Substitutions in a minibinder against a Pelosinus DUF1871 protein

The binder covered a surface of helices and adjoining loops on the DUF1871 domain-containing protein from Pelosinus sp. IPA-1, where hydrophobic side chains lay among acidic residues and lysines. No experiments were involved: all structures and binding effects were computed predictions.

Target sequence: MNSIKLIINEWDPIDLLLHAPEDEYAFEIKEIKKLLNDNINLENLSEGIYEIFKLNFGDIFKKSKSDCILIAEKILFINK

Starting sequence of the 70-residue binder: SKEEVIAQLKEVTDELAADLKNASDATIERAKTLKQELMDLLGDDAPLEERRQVHKVAVTLRDVPEAKSQ

This is the structural model for those sequences.
């Protein structure tokens, strides 16, 4: 099940998917899945998501750490 | 080869960025093709610099329609 992919694509934090392939966030999704293998809590997952996107996109990434908390909550809910 | 695709992708990305408003359909389609070729060649452990090249061209391609609409 690619529920993490669906959550990240719906979020579309760089606004890339209007006219682009749905795999634009494949690297970020893979890195997030690695974080989940560490029995991660909400705070660490949200910081991990922020750092992944900030590292990969730099200043183009405009979402806040608070936005990342909301995304992390969705991911943790479906990843039980 | 991956290195050749990266070099060509940098070249086409710079061409697009130099004049987004007047980017030709041929250049746009070449950039899209090269981006997909690089994504297909990159493995799970792709270096950050290579991943950033993919992201840079994706953002440049996103910006073309906006520039043309102004």
């Amino acid at each position: 099940m690619n529920s993490i992919k669906l959550i990240i694509n719906e979020w579309d934090p760089i606004d890339l998917l209007l006219h682009a392939p749905e795999d634009e966030y494949a690297f970020e999704i893979k890195e997030i899945k690695k974080l989940l293998n560490d029995n991660i809590n909400l705070e660490n997952l949200s910081e991990g998501i922020y750092e992944i996107f900030k590292l990969n996109f730099g200043d183009i990434f405009k979402k806040s750490k608070s936005d990342c908390i909301l995304i992390a909550e969705k991911i943790l809910f479906i990843n039980k | 080869s991956k290195e050749e695709v990266i070099a060509q992708l940098k070249e086409v990305t710079d061409e697009l960025a130099a004049d987004l408003k007047n980017a030709s359909d041929a250049t746009i389609e070449r950039a899209k093709t090269l981006k997909q070729e690089l994504m297909d060649l990159l493995g799970d452990d792709a270096p950050l610099e290579e991943r950033r090249q993919v992201h840079k061209v994706a953002v440049t391609l996103r910006d073309v329609p906006e520039a043309k609409s102004q």

In the starting model, the binder's third helix supplied most of the contacts, lying across target Leu16, Phe27, Leu55, Asn56, Phe57 and Ile60 and hydrogen-bonding to Glu28 and to the target backbone. The second helix met target Asp23 and Glu24, while the loop between these helices reached target Phe27 and Lys30. Each step altered the best design so far, the incumbent, and was compared with it.

Step 1. Tyrosine was introduced in place of binder Pro65, a third-helix residue with no steady target contact. The prediction was that this strengthened binding, and the variant became the incumbent. Tyr65 rested against target His19. Elsewhere, binder Arg51 gained a salt bridge to target Glu31, while binder Glu66 came near the like-charged target Asp15. The aromatic contact probably helped, and removing proline may also have steadied the helix.

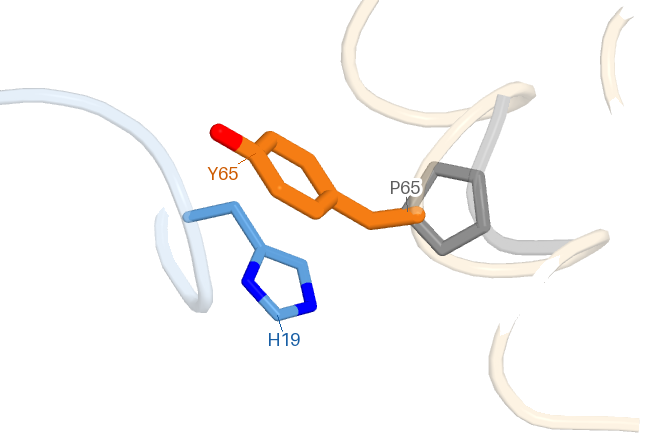
Tyrosine (orange) in place of binder Pro65 (gray), with target His19 (blue). Each close-up shows one of several predicted models, with close polar atoms joined by dashes; the text goes by what most predictions agree on, which may be fewer bonds.

Step 2. The third helix received isoleucine in place of Leu48 and alanine in place of Arg62. The leucine had touched target Leu55; the arginine had hydrogen-bonded to the backbone of target Ile14 and lain against Leu16. The pair's computed effect was to reduce binding greatly, and it was discarded. The binder could no longer be placed reliably on the target. Loss of the arginine's contacts was a plausible cause, but isoleucine's branching near the backbone could also have contributed.

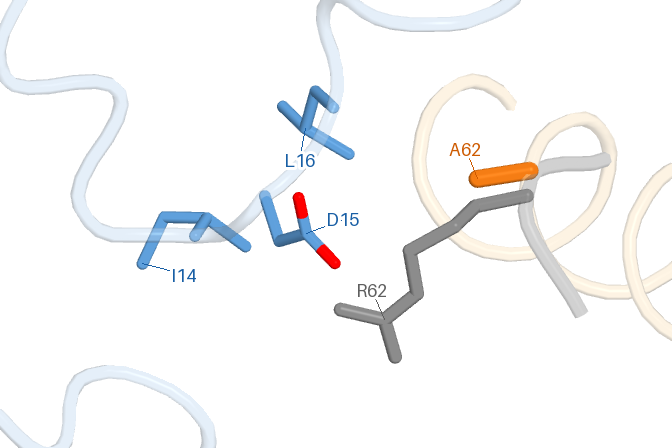
Alanine in place of binder Arg62, with target Ile14, Asp15 and Leu16.

Step 3. Lysine was put in place of Thr13, which had no lasting target contact from the first helix, and arginine in place of Met39, which grazed target Asp23 from the second. The substitutions improved predicted binding, and both were kept. Arg39 lay against Asp23, forming a salt bridge to its side chain and a hydrogen bond to its backbone, whereas Lys13 stayed out of contact. Target Asn56 gained packing from binder Leu48 and lost a hydrogen bond from binder Arg51. A positive charge beside an acidic loop offered a likely explanation, although neither substitution was tested alone.

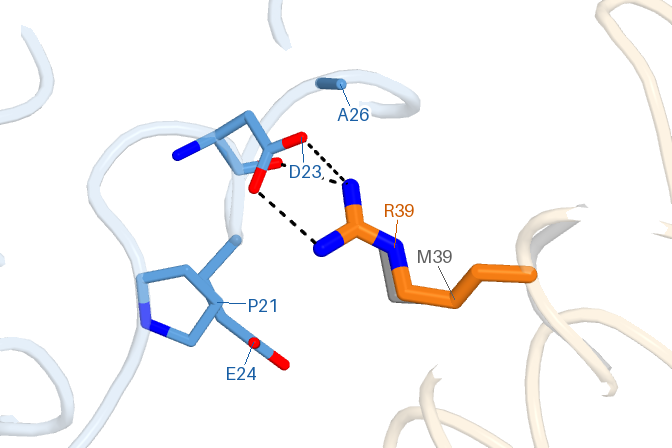
Arginine in place of binder Met39, with target Pro21, Asp23, Glu24 and Ala26.

Step 4. Lysine was tried in place of third-helix Arg51, which rested on target Phe27 and formed a salt bridge with Glu31. Taken on its own, the substitution appeared to favor binding in the model, and it was carried forward. Lys51 made the same contacts, so these did not explain the gain. Its slimmer charged end may have fitted more easily beside the aromatic ring.

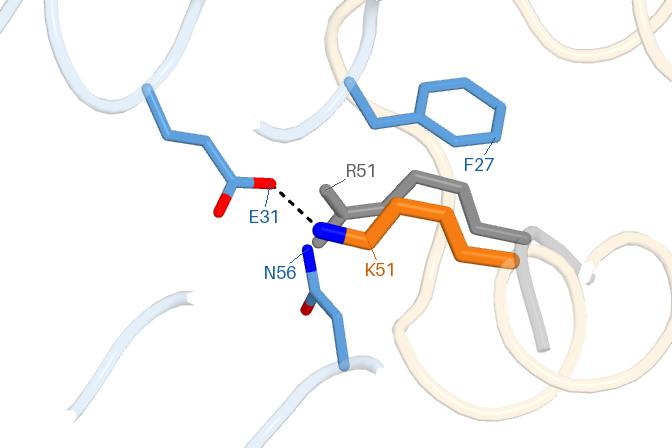
Lysine in place of binder Arg51, with target Phe27, Glu31 and Asn56.

Step 5. Alanine went in place of Leu48, which touched target Leu55 from the start of the third helix. The variant was predicted to be a better binder than the incumbent and replaced it. Ala48 still reached Leu55, and binder Arg52 now lay against target Asn56. A methyl group was apparently sufficient here, and the reduced bulk may have let the helix settle more favorably.

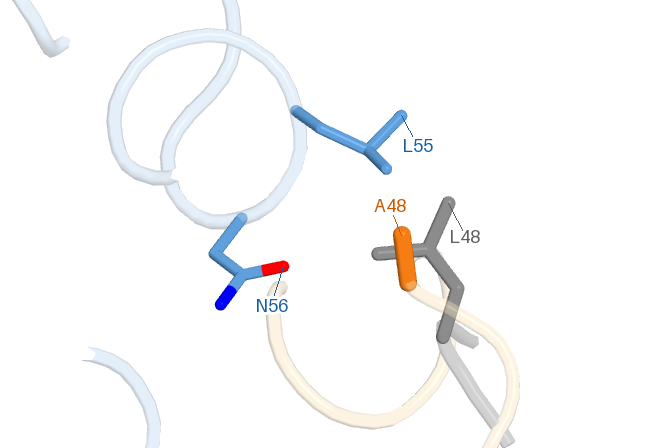
Alanine in place of binder Leu48, with target Leu55 and Asn56.

Step 6. Alanine was put in place of Ser69, at the far end of the third helix and without a persistent target contact. The computed expectation was that binding stayed about the same, so the incumbent stood. Ala69 did not engage the target either, which probably explained why losing the hydroxyl mattered little.

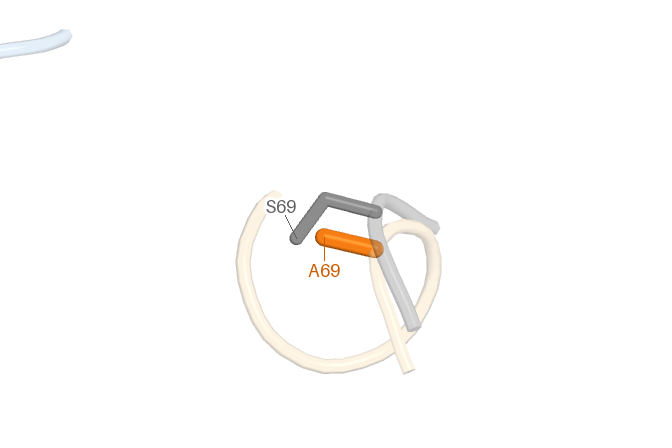
Alanine in place of binder Ser69, with no target residue near enough to be drawn.

Step 7. Aspartate was introduced in place of second-helix Arg39, and alanine in place of third-helix Arg52. In the incumbent, Arg39 hydrogen-bonded to the backbone of target Asp23 and Glu24 and leaned on the latter; Arg52 bonded to the backbone of target Leu55 and touched Asn56 and Phe57. What the pair did was sharply reduce predicted binding, and it was dropped. Asp39 sat near the like-charged Asp23, and Ala52 held no steady contact. Binder Ala48 also lost target Leu55, and binder Lys51 lost its salt bridge. Charge repulsion and the missing backbone bonds could each have contributed.

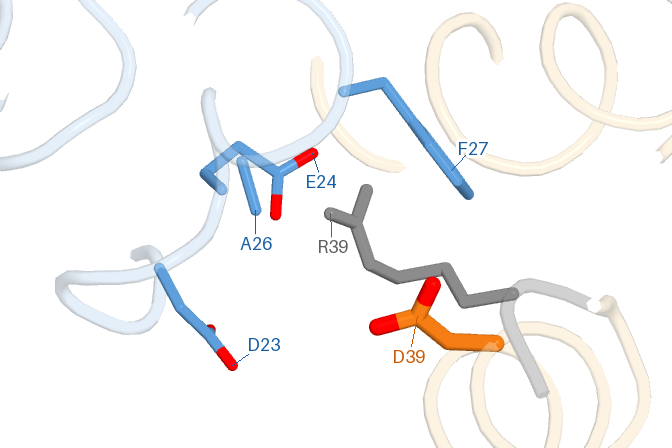
Aspartate in place of binder Arg39, with target Asp23, Glu24, Ala26 and Phe27.

Step 8. The middle of the third helix received isoleucine in place of His55 and asparagine in place of Val59. The histidine had hydrogen-bonded to target Glu28 and touched Asn56 and Phe57, while the valine had met target Ile60. The substitutions severely weakened predicted binding and were not kept. No dependable bound arrangement emerged. Isoleucine could not supply histidine's side-chain hydrogen bond, and asparagine brought a polar amide to a hydrophobic contact; either or both may have been responsible.

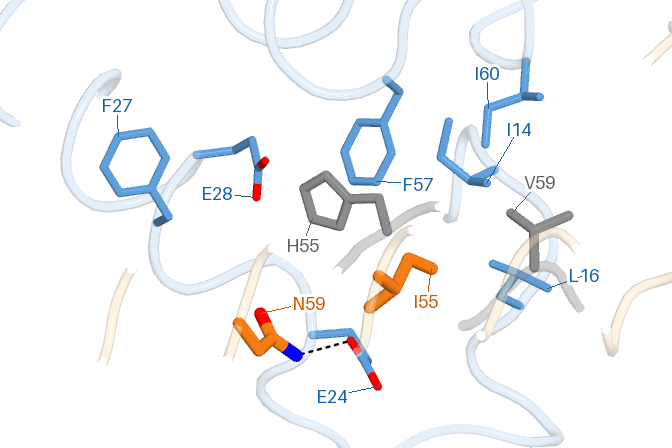
Isoleucine and asparagine in place of binder His55 and Val59, with target residues including Glu28, Phe57 and Ile60.

Step 9. Serine was tried in place of Thr33, a second-helix residue lacking steady target contact, with methionine in place of third-helix Lys56, which brushed target Ile60. Taken together, they appeared roughly binding-neutral in the model, and neither was adopted at this step. Met56 packed against Ile60, binder Ala58 gained contact with target Glu24, and Ser33 remained unengaged. The added packing thus brought no evident net benefit.

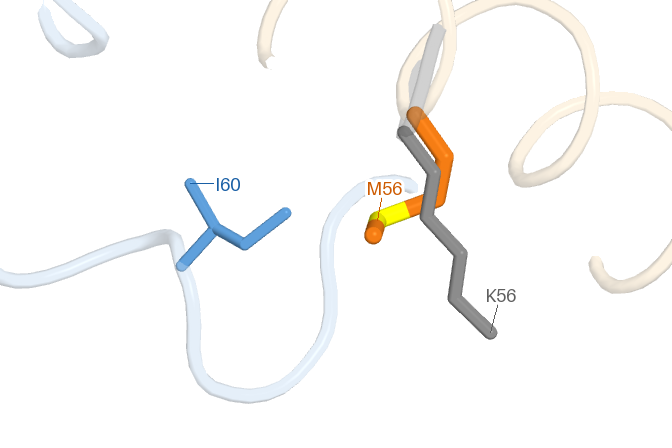
Methionine in place of binder Lys56, with target Ile60.

Step 10. Serine went in place of Pro47, in the loop before the third helix, where it had no regular target partner. The variant was predicted to be about as good a binder as the incumbent, which was retained. Ser47 likewise found no partner, although binder Lys51 gained packing and a hydrogen bond with target Asn56. Greater loop flexibility may have offset those additions.

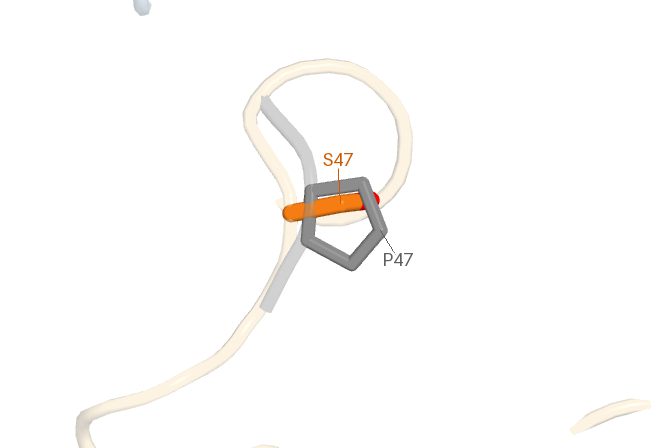
Serine in place of binder Pro47, with no target residue close enough to show.

Step 11. Proline was introduced in place of binder Ala48, which touched target Leu55. The prediction was that this left binding essentially unchanged, and alanine stayed. Pro48 preserved the Leu55 contact. Proline is compact and often tolerated in a helix's first turn, where its missing backbone amide hydrogen costs little, which probably accounted for the result.

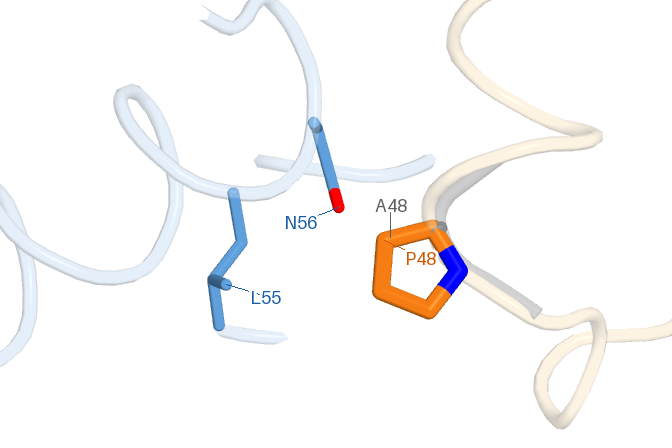
Proline in place of binder Ala48, with target Leu55 and Asn56.

Step 12. Glutamate in place of second-helix Asp25 was combined with alanine in place of third-helix Ser69; neither original residue consistently touched the target. In effect, the pair left predicted binding much as it was, and the incumbent remained. Neither new side chain engaged the target. Given step 6, lengthening the acidic side chain also seemed inconsequential.

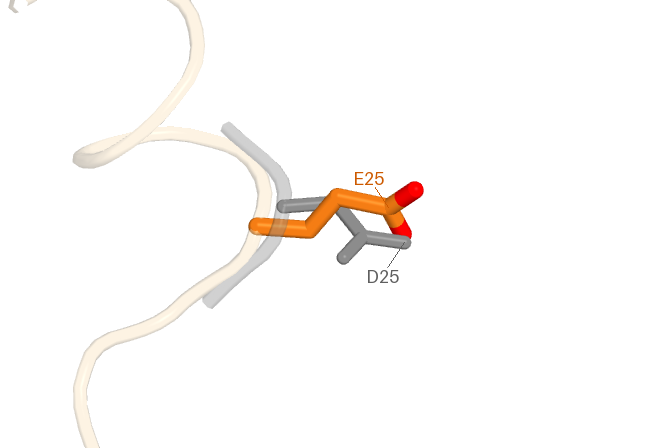
Glutamate in place of binder Asp25, with no target residue within drawing range.

Step 13. Histidine was put in place of binder Arg39, and glutamine in place of binder Ala48. The arginine had bonded to the backbone of target Asp23 and Glu24 and rested on Glu24, while the alanine had touched target Leu55. The substitutions greatly weakened modelled binding and were set aside. His39 lay against target Phe27 without the backbone bonds, and Gln48 still met Leu55. Histidine, shorter and mostly uncharged, probably suited the acidic patch less well, although a larger, polar residue at position 48 may have added to the cost.

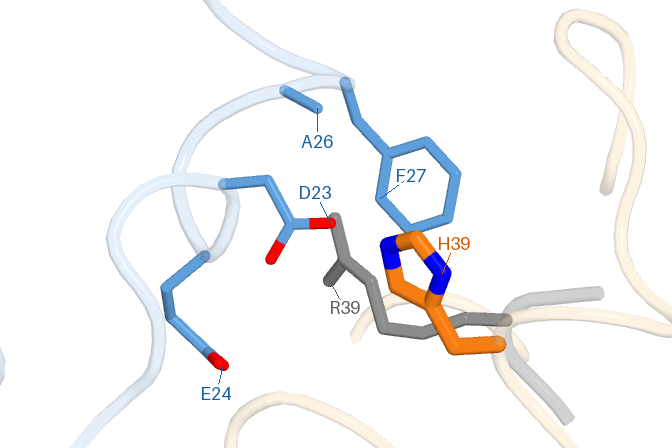
Histidine in place of binder Arg39, with target Asp23, Glu24, Ala26 and Phe27.

Step 14. Alanine went in place of second-helix Lys35, which formed a salt bridge with target Glu24, and methionine in place of third-helix Lys56, which only skimmed target Ile60. As a pair, they appeared to favor computed binding, and both entered the incumbent. Ala35 had no steady contact, and Met56 rested against Ile60. Binder His55 gained a hydrogen bond to target Glu24 and packing against Glu24 and Glu28. Removing Lys35 may have freed Glu24 for the histidine. Step 9 suggested that methionine was insufficient by itself, but the alanine was never tested without it.

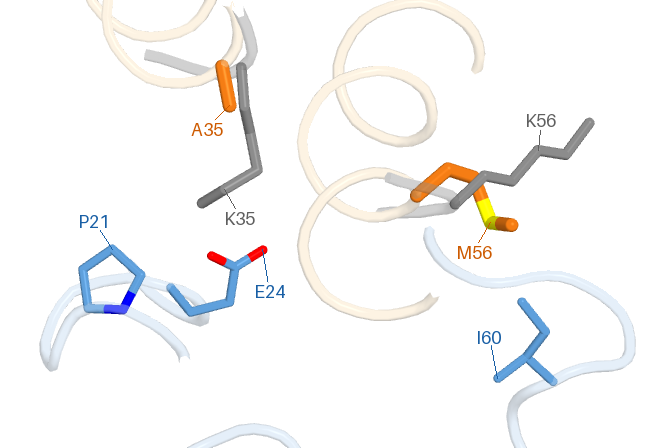
Alanine and methionine in place of binder Lys35 and Lys56, with target Pro21, Glu24 and Ile60.

Step 15. Valine was tried in place of third-helix Lys51, which lay on target Phe27 and paired with Glu31. The variant was predicted to be a worse binder than the incumbent, so lysine was retained. Val51 touched target Phe27 and Asn56 but formed no salt bridge. Hydrophobic contact apparently could not replace the charge pairing that both lysine and arginine had provided.

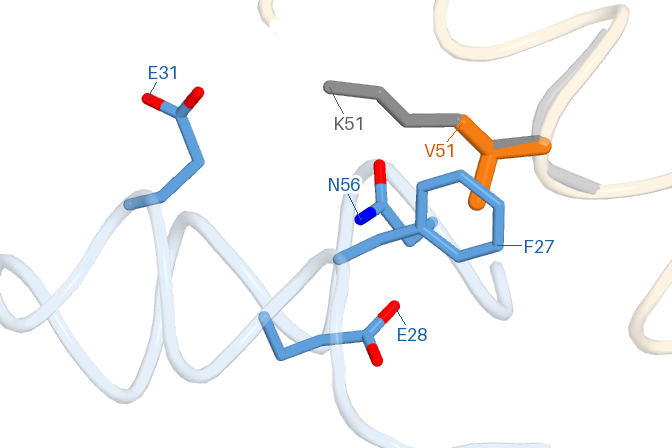
Valine in place of binder Lys51, with target Phe27, Glu28, Glu31 and Asn56.

Step 16. Isoleucine was introduced in place of Leu42, a binder loop residue resting on target Phe27. The expectation from the model was that binding hardly changed, and the incumbent stood. Ile42 kept the Phe27 contact, and binder Asp44 gained packing against target Lys30. The two similarly sized hydrophobic side chains seemed to cover the ring about equally well.

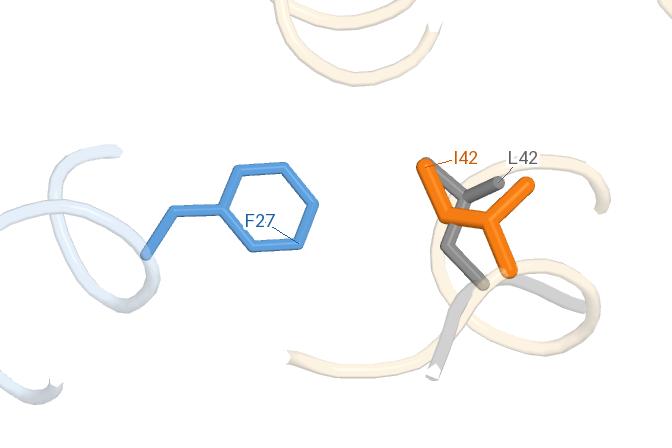
Isoleucine in place of binder Leu42, with target Phe27.

The best design overall came from step 14 and was predicted to bind far better than the starting design. It carried the new residues Lys13, Ala35, Arg39, Ala48, Lys51, Met56 and Tyr65.

Final sequence: SKEEVIAQLKEVKDELAADLKNASDATIERAKTLAQELRDLLGDDAPAEEKRQVHMVAVTLRDVYEAKSQ

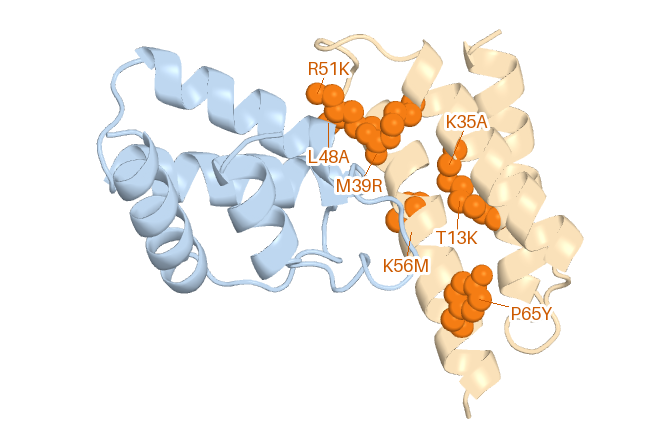
The final complex, with the target pale blue, the binder pale orange and side chains differing from the start as orange spheres.

Overall, the predictions favored a binder that covered the target's hydrophobic residues while meeting nearby acids with long, positive side chains. Binder Leu42 and Val54 lay on target Phe27, alongside Arg39 at the Asp23 and Glu24 patch and Lys51, preferred to arginine or valine, at Glu31. Binder Asp44 and Asp45 paired with target Lys30 and Lys34. Along the third helix, the favored arrangement had compact alanine or proline at 48, backbone-bonding arginines at 52 and 62, and histidine at 55 bonding to target Glu24 and Glu28. Nonpolar residues at 56, 58 and 59 covered target Leu16 and Ile60, and tyrosine at 65 reached target His19.

The predictions disfavored a short, uncharged residue at 51 and, on evidence from paired substitutions only, aspartate or histidine at 39, alanine at 52 or 62, and isoleucine at 55 with asparagine at 59. Not every salt bridge needed preserving: the best design gave up the one from binder Lys35, leaving target Glu24 to pair with Arg39 and His55.